Mutating an antibody Fv against bacterial superoxide dismutase

Target, bacterial superoxide dismutase (possibly one domain of it): MKIIAIEKEFKDVDWSNKSDILEQEARHVHGLYISEYLREIYFTEDNNAVLIMECKSLEHAKEILDELPLVKAKLIKFKIMQLNPYSGYKRIIKKDNIQEK

Starting Fv, numbered sequentially along each chain: VH: EVQLVQSGAEVKKPGESLKISCKASGYSSTSLEIGWVRQMPGKGLEWMGIIAIGNSNTRYSPSFQGQVTISADKSISTAYLQWSSLKASDTAMYYCARLRKRFFQLAYWGQGTLVTVSS VL: DIQMTQSPSSLSASVGDRVTITCQASQDISYLLNWYQQKPGKAPKLLIYDASILFTGVPSRFSGSGSGTDFTLTISSLQPEDIATYYCQQSYDSSLLTFGQGTKVEIK

Structure prediction before any mutation:
């Protein structure tokens, strides 16, 4: 199951003096990439993380994200949504194949 | 769009007090971190300190500890830099800048406030 | 304190020249170095962050490289609008950011 997770900003976080937990976060994120739960990770212009994940379910994705050091420390949270395949190609695949035959 | 608008230029005498402002607008976020940077005439950039607007936690460069006060008003997304007693050596351009969350890149800068302290 | 030392202090080059500015940190700062451009009479602008990543809207003639203690800003083909002073800044010590002293670039 493909899932997008989008970092949600808390309003009162002071990011000064967070170097140690940010390093721990990066190590954990690397572990998720190596175990193939995390496929892609990016930051928006405002430095909100966007993760593309491969998980068994939304519940499984939440369990994985809840183990992130920044989430455990209540410095960030995520909004998660299941992603479905792009269905728009169906509009052109059958027509093109029929016309060729 | 995020913008930082600073208060206007100031002409002061030694011994006077001063409070200059930096207002963040365009994106309402109280998790803003605002830094202050001094540039003396013809000189480079000097880091003065930072404030997290949401909880007013401040950190000063050692060179500026006790020399200035950095403060904030969370309700209007504004940071302040203030002197209790100005010196002629405080004559400089003062910039505020918004740091990118947790990475401390100075991505957005105010237009600067020129402070002139002379007899 | 992490001291940032830029070289050269100033340079003069022709339009189209390749310009190289270096920045050295007093300790290993990984890749946590940013570059700023300040045109005369203007506020600084972020050019490059994390040693090599161009900030939004920055022309591709600007590039950055390096890690550890030694970093380089390169302008592949100097343009008239690139007349500015360039500053490096470390973000490794988030409690005390420091700038290099600046490199002034002029057109001869």
């Amino acid at each position: 199951m493909k899932i997008i997770a989008i970092e949600k900003e808390f309003k009162d976080v002071d990011w000064s003096n967070k170097s140690d937990i940010l390093e721990q976060e990066a190590r954990h994120v690397h572990g998720l990439y190596i175990s193939e739960y995390l496929r892609e990770i990016y930051f928006t212009e405002d430095n909100n993380a966007v993760l593309i994940m491969e998980c068994k379910s939304l519940e499984h994705a939440k369990e994985i994200l809840d183990e992130l050091p920044l989430v455990k420390a209540k410095l960030i949270k995520f909004k998660i949504m299941q992603l479905n395949p792009y269905s728009g190609y169906k509009r052109i695949i059958k027509k093109d194949n029929i016309q060729e035959k | 769009e995020v913008q930082l608008v600073q208060s206007g230029a100031e002409v002061k005498k030694p011994g006077e007090s001063l409070k200059i402002s930096c207002k963040a607008s365009g994106y309402s976020s109280t998790s803003l971190e605002i830094g202050w940077v001094r540039q003396m005439p013809g000189k480079g950039l000097e880091w003065m300190g930072i404030i997290a607007i949401g909880n007013s936690n401040t950190r000063y460069s050692p060179s500026f500890q006790g020399q200035v006060t950095i403060s904030a008003d969370k309700s209007i997304s504004t940071a302040y830099l203030q002197w209790s007693s100005l010196k002629a050596s405080d004559t400089a351009m003062y910039y505020c800048a918004r740091l990118r969350k947790r990475f401390f890149q100075l991505a957005y800068w105010g237009q600067g406030t020129l402070v002139t302290v002379s007899s | 304190d992490i001291q940032m030392t830029q070289s050269p202090s100033s340079l003069s080059a022709s339009v189209g020249d390749r310009v190289t500015i270096t920045c050295q940190a007093s300790q290993d700062i990984s890749y946590l170095l940013n570059w700023y451009q300040q045109k005369p009479g203007k506020a600084p602008k972020l050019l490059i962050y994390d040693a090599s990543i161009l900030f939004t809207g920055v022309p591709s003639r600007f590039s950055g490289s390096g890690s550890g203690t030694d970093f380089t800003l390169t302008i592949s083909s100097l343009q008239p609008e690139d007349i500015a002073t360039y500053y490096c800044q470390q973000s490794y010590d988030s409690s005390l950011l420091t700038f290099g002293q600046g490199t002034k670039v002029e057109i001869k």

All structures and binding changes here are computed predictions, with no measurement to confirm them.

What happens with VH A52Q and VL L32W, at two positions with no steady target contact?

Result: The candidate ranks better and becomes the parent sequence. VH Gln52 hydrogen-bonds to the target's Val13 backbone, and VL Trp32 packs against its Ser19 and Leu22. Both larger side chains probably bridge gaps.

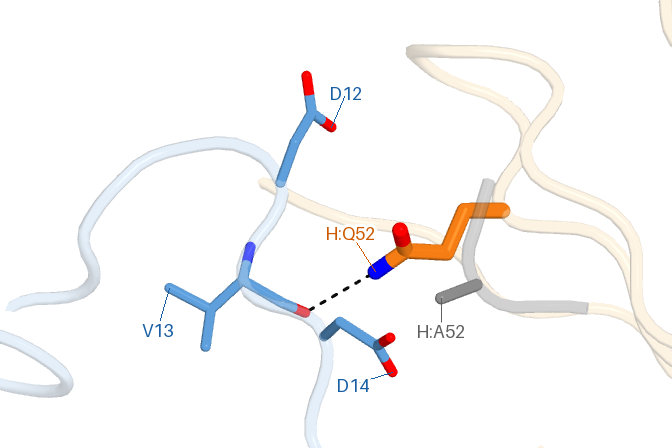
VH A52Q near target Asp12, Val13 and Asp14, with the old side chain gray, the new one orange and target residues blue. These views use one predicted model apiece and draw its polar contacts as dashes; some don't hold up in repeat predictions, and the text doesn't count them.

VH Ser28 hydrogen-bonds to target Asp46, and VH Arg100 to target Asn47. What do VH S28A and R100T do?

Result: They are expected to hurt. Alanine has no hydroxyl to offer and threonine only grazes Asn47, so lost hydrogen bonds are the likely cost.

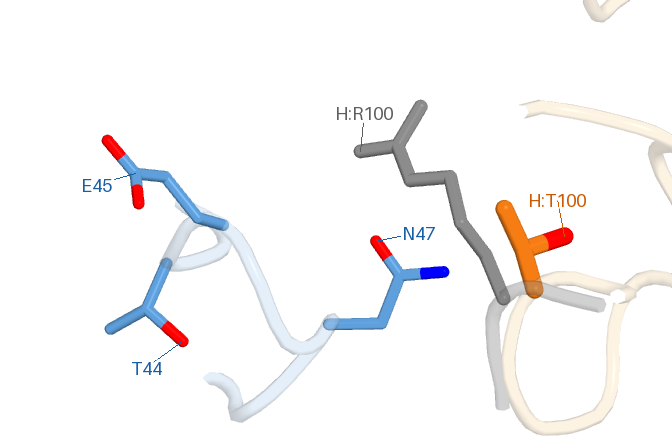
VH R100T near target Thr44, Glu45 and Asn47.

VH Lys101 forms salt bridges with target Glu7 and Glu9 and hydrogen bonds with Asn47 and Asn48, while VL Ser95 brushes target Asn17. How do VH K101S and VL S95N fare?

Result: The candidate ranks far worse, with no reliable binding pose. Removing a positive charge held between two glutamates is the likelier cause.

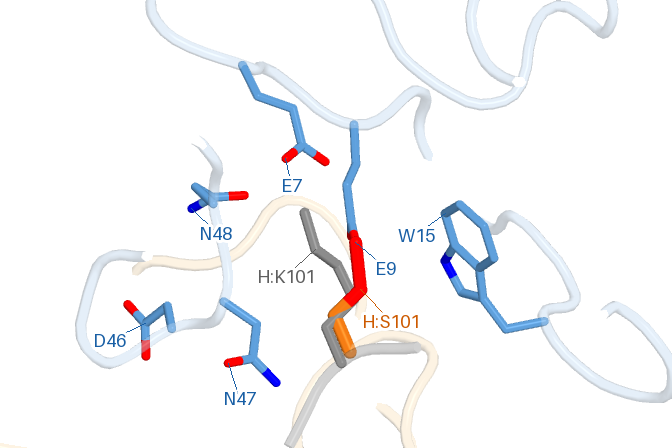
VH K101S with target Glu7, Glu9, Asn47 and Asn48.

What about VH R59L with VL F55M? The arginine pairs with target Asp14 and hydrogen-bonds to Ser16; the phenylalanine skims target Glu45.

Result: The modelled interface deteriorates. Neither new residue holds a contact, and leucine probably suits this polar patch poorly.

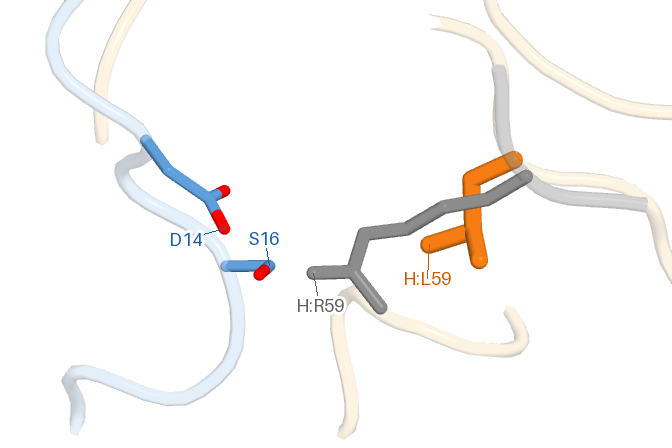
VH R59L beside target Asp14 and Ser16.

VH Asn55 rests on target Asp12, and VL Tyr92 on target Ser19. What follows from VH N55S and VL Y92K?

Result: This is expected to be a stronger binder, and it becomes the parent sequence. The new residues touch the same partners, so contacts leave the gain unexplained, though lysine may suit the nearby acidic helix.

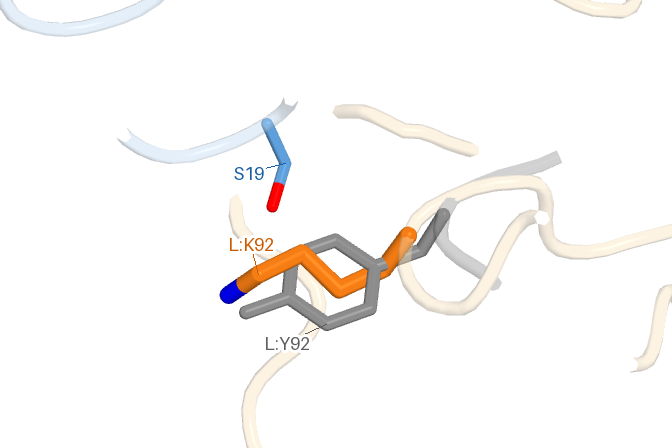
VL Y92K next to target Ser19.

How do VH R102Y and VL L97Y compare? The arginine pairs with target Glu7, lies on Trp15 and Leu22 and bonds to the Asn47 backbone; the leucine has no steady contact.

Result: The ranking is about level, and the parent sequence stays. VH Tyr102 hydrogen-bonds to Glu7 and extends its packing to target Phe43 and Leu70, while VL Tyr97 just reaches target Ser16. Contacts lost by VH Gln52, Ser55 and Arg59 may offset the extra packing.

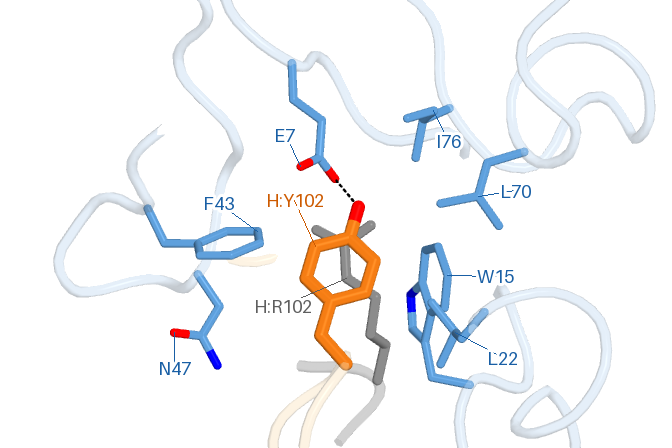
VH R102Y among target Glu7, Trp15, Leu22, Phe43 and Leu70.

Suppose VL L97Y comes with VH E33Q, where neither old residue steadily touches the target?

Result: A much weaker binder is expected. VH Gln33 only grazes target Asp14, Trp15 and Ser16, VL Tyr97 makes no steady contact, and VH Gln52, Ser55 and Phe103 lose contacts. Since L97Y was tolerated in the previous pairing, suspicion falls on E33Q, though the contacts hardly explain so large a drop.

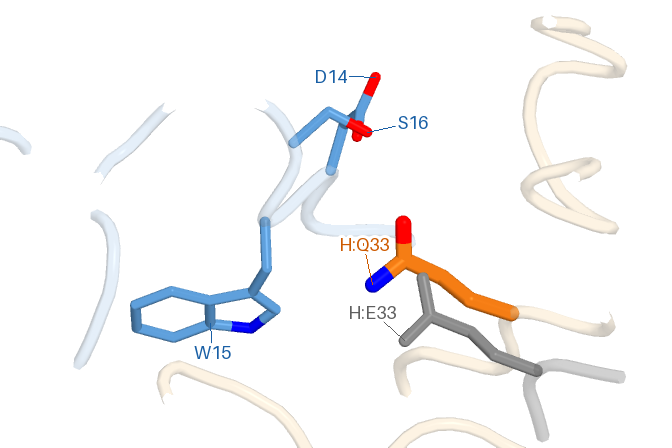
VH E33Q near target Asp14, Trp15 and Ser16.

VH Lys101 and Arg102 both form salt bridges with target Glu7 and pack on Trp15. What comes of VH K101S with R102L?

Result: The candidate ranks far worse and cannot be placed confidently on the target. Both candidates carrying K101S behave this way, suggesting that the lysine anchors the loop.

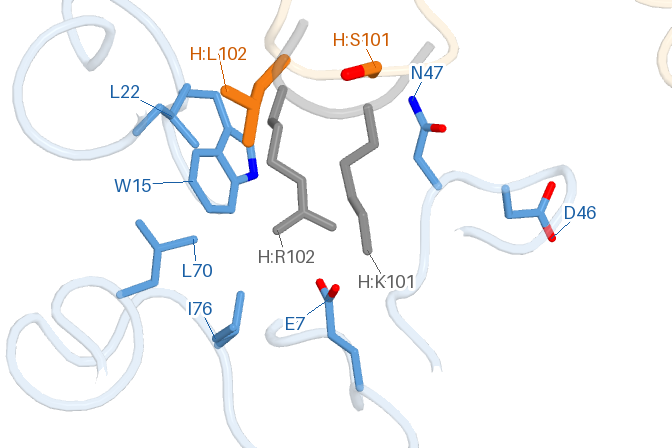
VH R102L and K101S laid onto the parent sequence's pose, near target Glu7, Trp15, Leu22 and Asn47.

What is the effect of VH R59Y and VL S95N, replacing a salt bridge to target Asp14 and a faint contact with target Asn17?

Result: The pair is expected to hurt. VH Tyr59 hydrogen-bonds to Asp14 and VL Asn95 to Asn17, but these neutral bonds apparently do not make up for the charge pair and the packing lost at target Asp12 and Leu22.

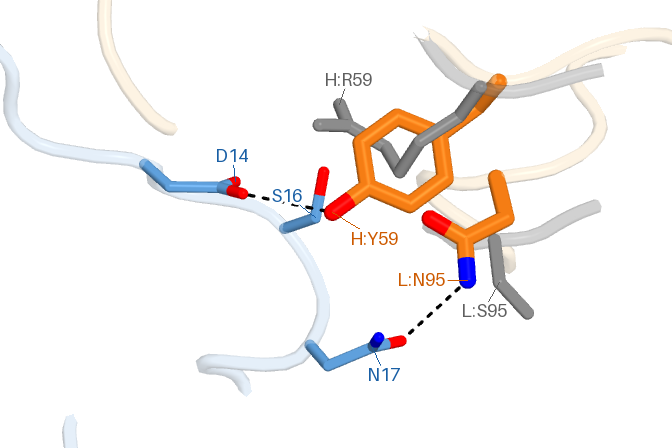
VH R59Y and VL S95N with target Asp14, Ser16 and Asn17.

VH Ser55 lies against target Asp12, while VH Arg59 pairs with target Asp14. How do VH S55W and R59N perform?

Result: The modelled interface deteriorates sharply. Tryptophan adds a hydrogen bond to Asp12, but asparagine loses Asp14 and VH Ser29 releases target Glu9. The missing charge and added bulk may both contribute.

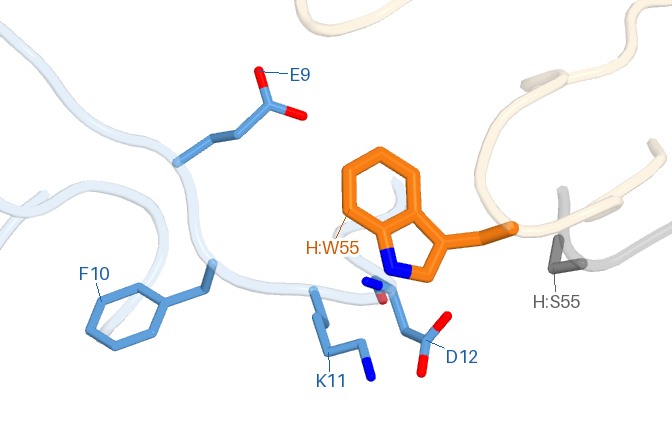
VH S55W beside target residues Glu9 to Asp12.

Next, what of VH S31G and R100S? The serine barely meets target Glu9, and the arginine packs on and hydrogen-bonds to target Asn47.

Result: The candidate ranks worse. Both new residues make only glancing contact, and VH Lys101 and Arg102 lose backbone-mediated bonds to Asn47. As with threonine earlier, a short residue at VH 100 may support this loop less well.

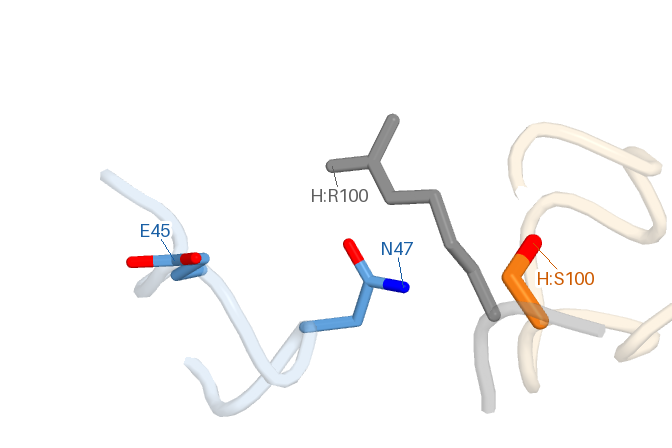
VH R100S near target Glu45 and Asn47.

What if VH R102Y and VL L97Y are joined by VH S28T and VL S94G? VH Ser28 bonds to target Asp46, and VL Ser94 touches target Ser16 and bonds to the Asn17 backbone.

Result: The modelled interface improves, and all four enter the parent sequence. VH Thr28 keeps the Asp46 bond, VH Tyr102 packs broadly again, and VL Tyr97 now bonds to the Ser16 backbone. VH Thr30 and Ser31 gain bonds to the target backbone, although the VH Arg59 salt bridge lapses. The tyrosines alone were neutral, so one or both added mutations appear to matter; glycine perhaps makes room for VL Tyr97.

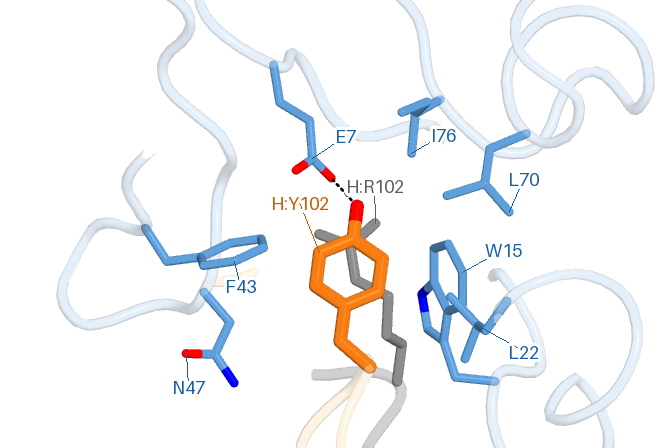
VH R102Y with target Glu7, Trp15, Leu22, Phe43, Asn47 and Leu70.

VH Ser31 now bonds to the backbone of target Asp12 and Val13, and VL Gly94 skims target Ser16. What do VH S31G and VL G94A bring?

Result: Weaker binding is expected. Alanine adds no contact, glycine loses the serine's bonds, and VH residues 28 to 30 shed bonds to target Asp46 and Glu9. The serine probably helps seat this loop.

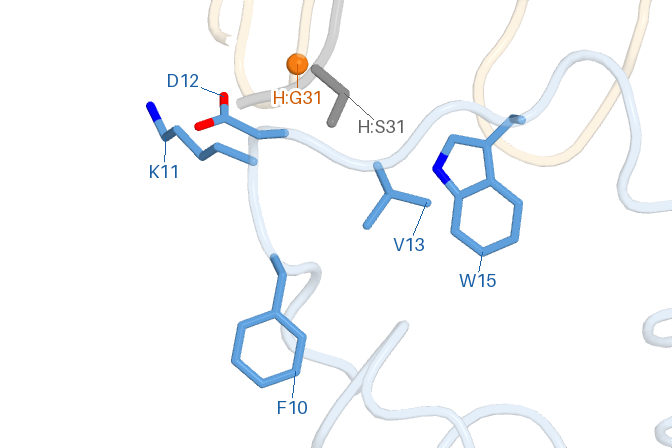
VH S31G near target Lys11, Asp12 and Val13.

How do VH Q52A, S55N and N57T fare with VL Y97K? The old VH residues touch target Asp12 and Asp14, with Asn57 hydrogen-bonding to the latter, and the tyrosine bonds to the target's Ser16 backbone.

Result: The candidate ranks far worse. VL Lys97 keeps that bond and VH Asn55 gains one to Asp12, but VH Ala52 loses contact and VH Thr57 barely reaches Asp14. VH Thr30 and Ser31 also lose bonds to the target backbone, suggesting a looser hold that cannot be assigned to one mutation.

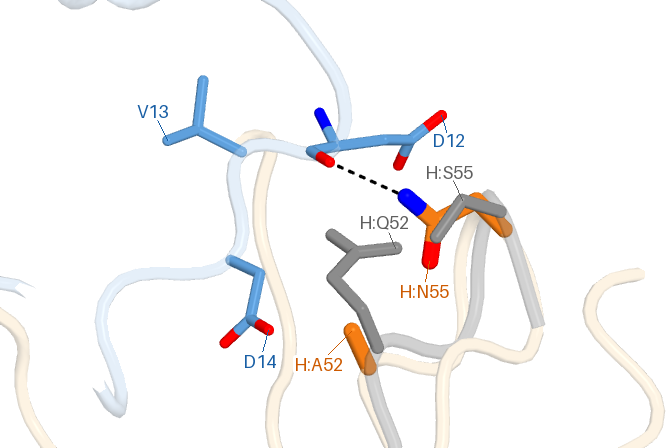
VH Q52A and S55N beside target Asp12, Val13 and Asp14.

VH Ser29 hydrogen-bonds to target Glu9, and VH Phe104 covers target Trp15, Ser16, Lys18, Ser19 and Leu22. What happens with VH S29N and F104L?

Result: The mutations are expected to help and pass into the parent sequence. Asparagine keeps Glu9 and also reaches the target's Asp46 backbone, while leucine retains Trp15, Ser19 and Leu22. VL Lys92 gains a salt bridge to target Asp20. The added polar links may explain the gain.

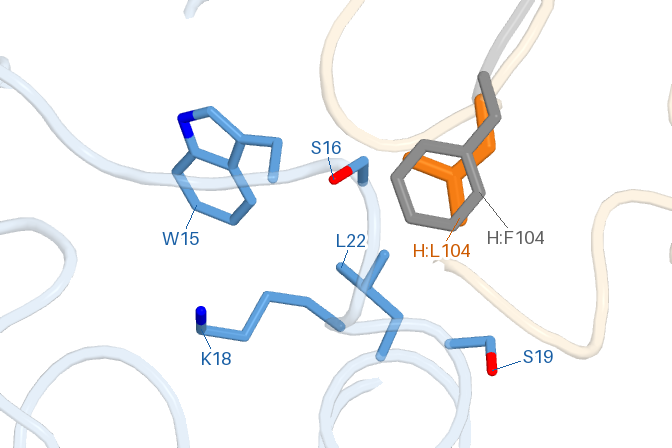
VH F104L against target Trp15, Ser19 and Leu22.

What about VH N29S, E33D and Y102R with VL K92Y? Three undo changes at the target's Glu9, Trp15 patch and Asp20–Glu23 helix, while VH Glu33 currently bonds to target Trp15 and Ser16.

Result: A far weaker binder is expected. VH Asp33 has no steady contact, VH Ser29 loses Asp46, VH Arg102 regains the Glu7 salt bridge but misses Leu70, and VL Tyr92 cannot form the lysine's two salt bridges. These losses probably add up.

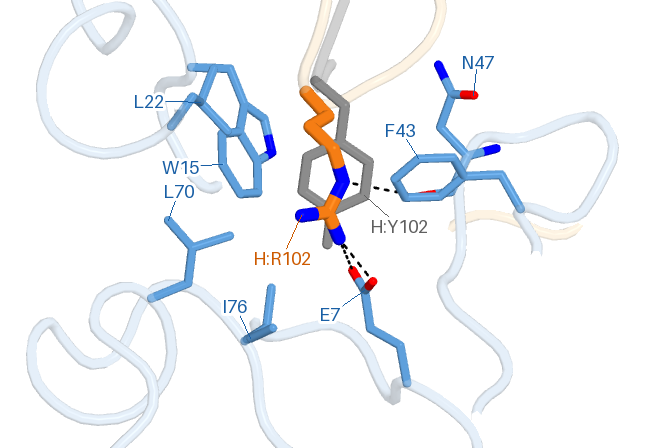
VH Y102R among target Glu7, Trp15, Leu22, Phe43 and Leu70.

VH Gly54 grazes target Asp12, while VH Arg59 engages target Asp14, Ser16 and Asn17. How do VH G54L and R59K rank?

Result: They rank worse. Leucine packs on target Lys11 and Asp12, but lysine holds no contact, and VH Asn29 and Thr30 lose bonds to target Glu9. Positive charge alone may not replace arginine's reach and multiple hydrogen-bond donors.

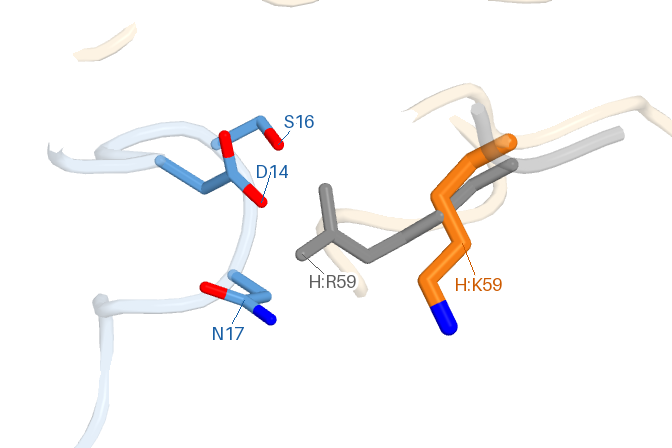
VH R59K near target Asp14, Ser16 and Asn17.

The best design overall carries VH S28T, S29N, A52Q, N55S, R102Y and F104L with VL L32W, Y92K, S94G and L97Y. It ranks far better than the start, and its interface is predicted with confidence.

Its sequence: VH: EVQLVQSGAEVKKPGESLKISCKASGYTNTSLEIGWVRQMPGKGLEWMGIIQIGSSNTRYSPSFQGQVTISADKSISTAYLQWSSLKASDTAMYYCARLRKYFLQLAYWGQGTLVTVSS VL: DIQMTQSPSSLSASVGDRVTITCQASQDISYWLNWYQQKPGKAPKLLIYDASILFTGVPSRFSGSGSGTDFTLTISSLQPEDIATYYCQQSKDGSLYTFGQGTKVEIK

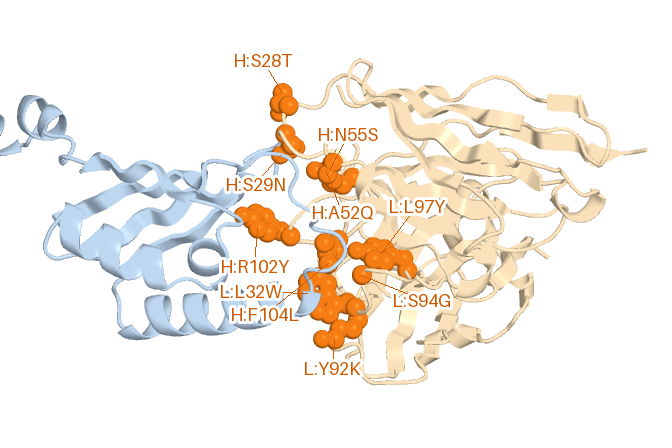
The final complex, with the target pale blue, the binder pale orange and changed side chains as orange spheres.

What does this target want from a binder? The predictions favor a hydrophobic center ringed by positive charges and hydrogen bonds. VH Tyr102, Phe103 and Leu104, with VL Trp32, cover the target's Trp15, Leu22, Phe43 and Leu70. Around them, VH Lys101 meets target Glu7 and Glu9, VH Arg59 meets Asp14, and VL Lys92 meets Asp20 and Glu23.

Along the target loop from Glu9 to Asn17, and at Asp46, they favor polar partners: VH Thr28, Asn29, Thr30, Ser31, Gln52 and Asn57, and VL Tyr97, with glycine at VL 94. VH Glu33 is favored too, despite the like charge of target Asp14 nearby.

The predictions argue against shortening VH Lys101 or Arg100, replacing VH Arg59 or Glu33, or putting glycine at VH 31. Because every candidate combines mutations, these preferences for single positions remain inferences.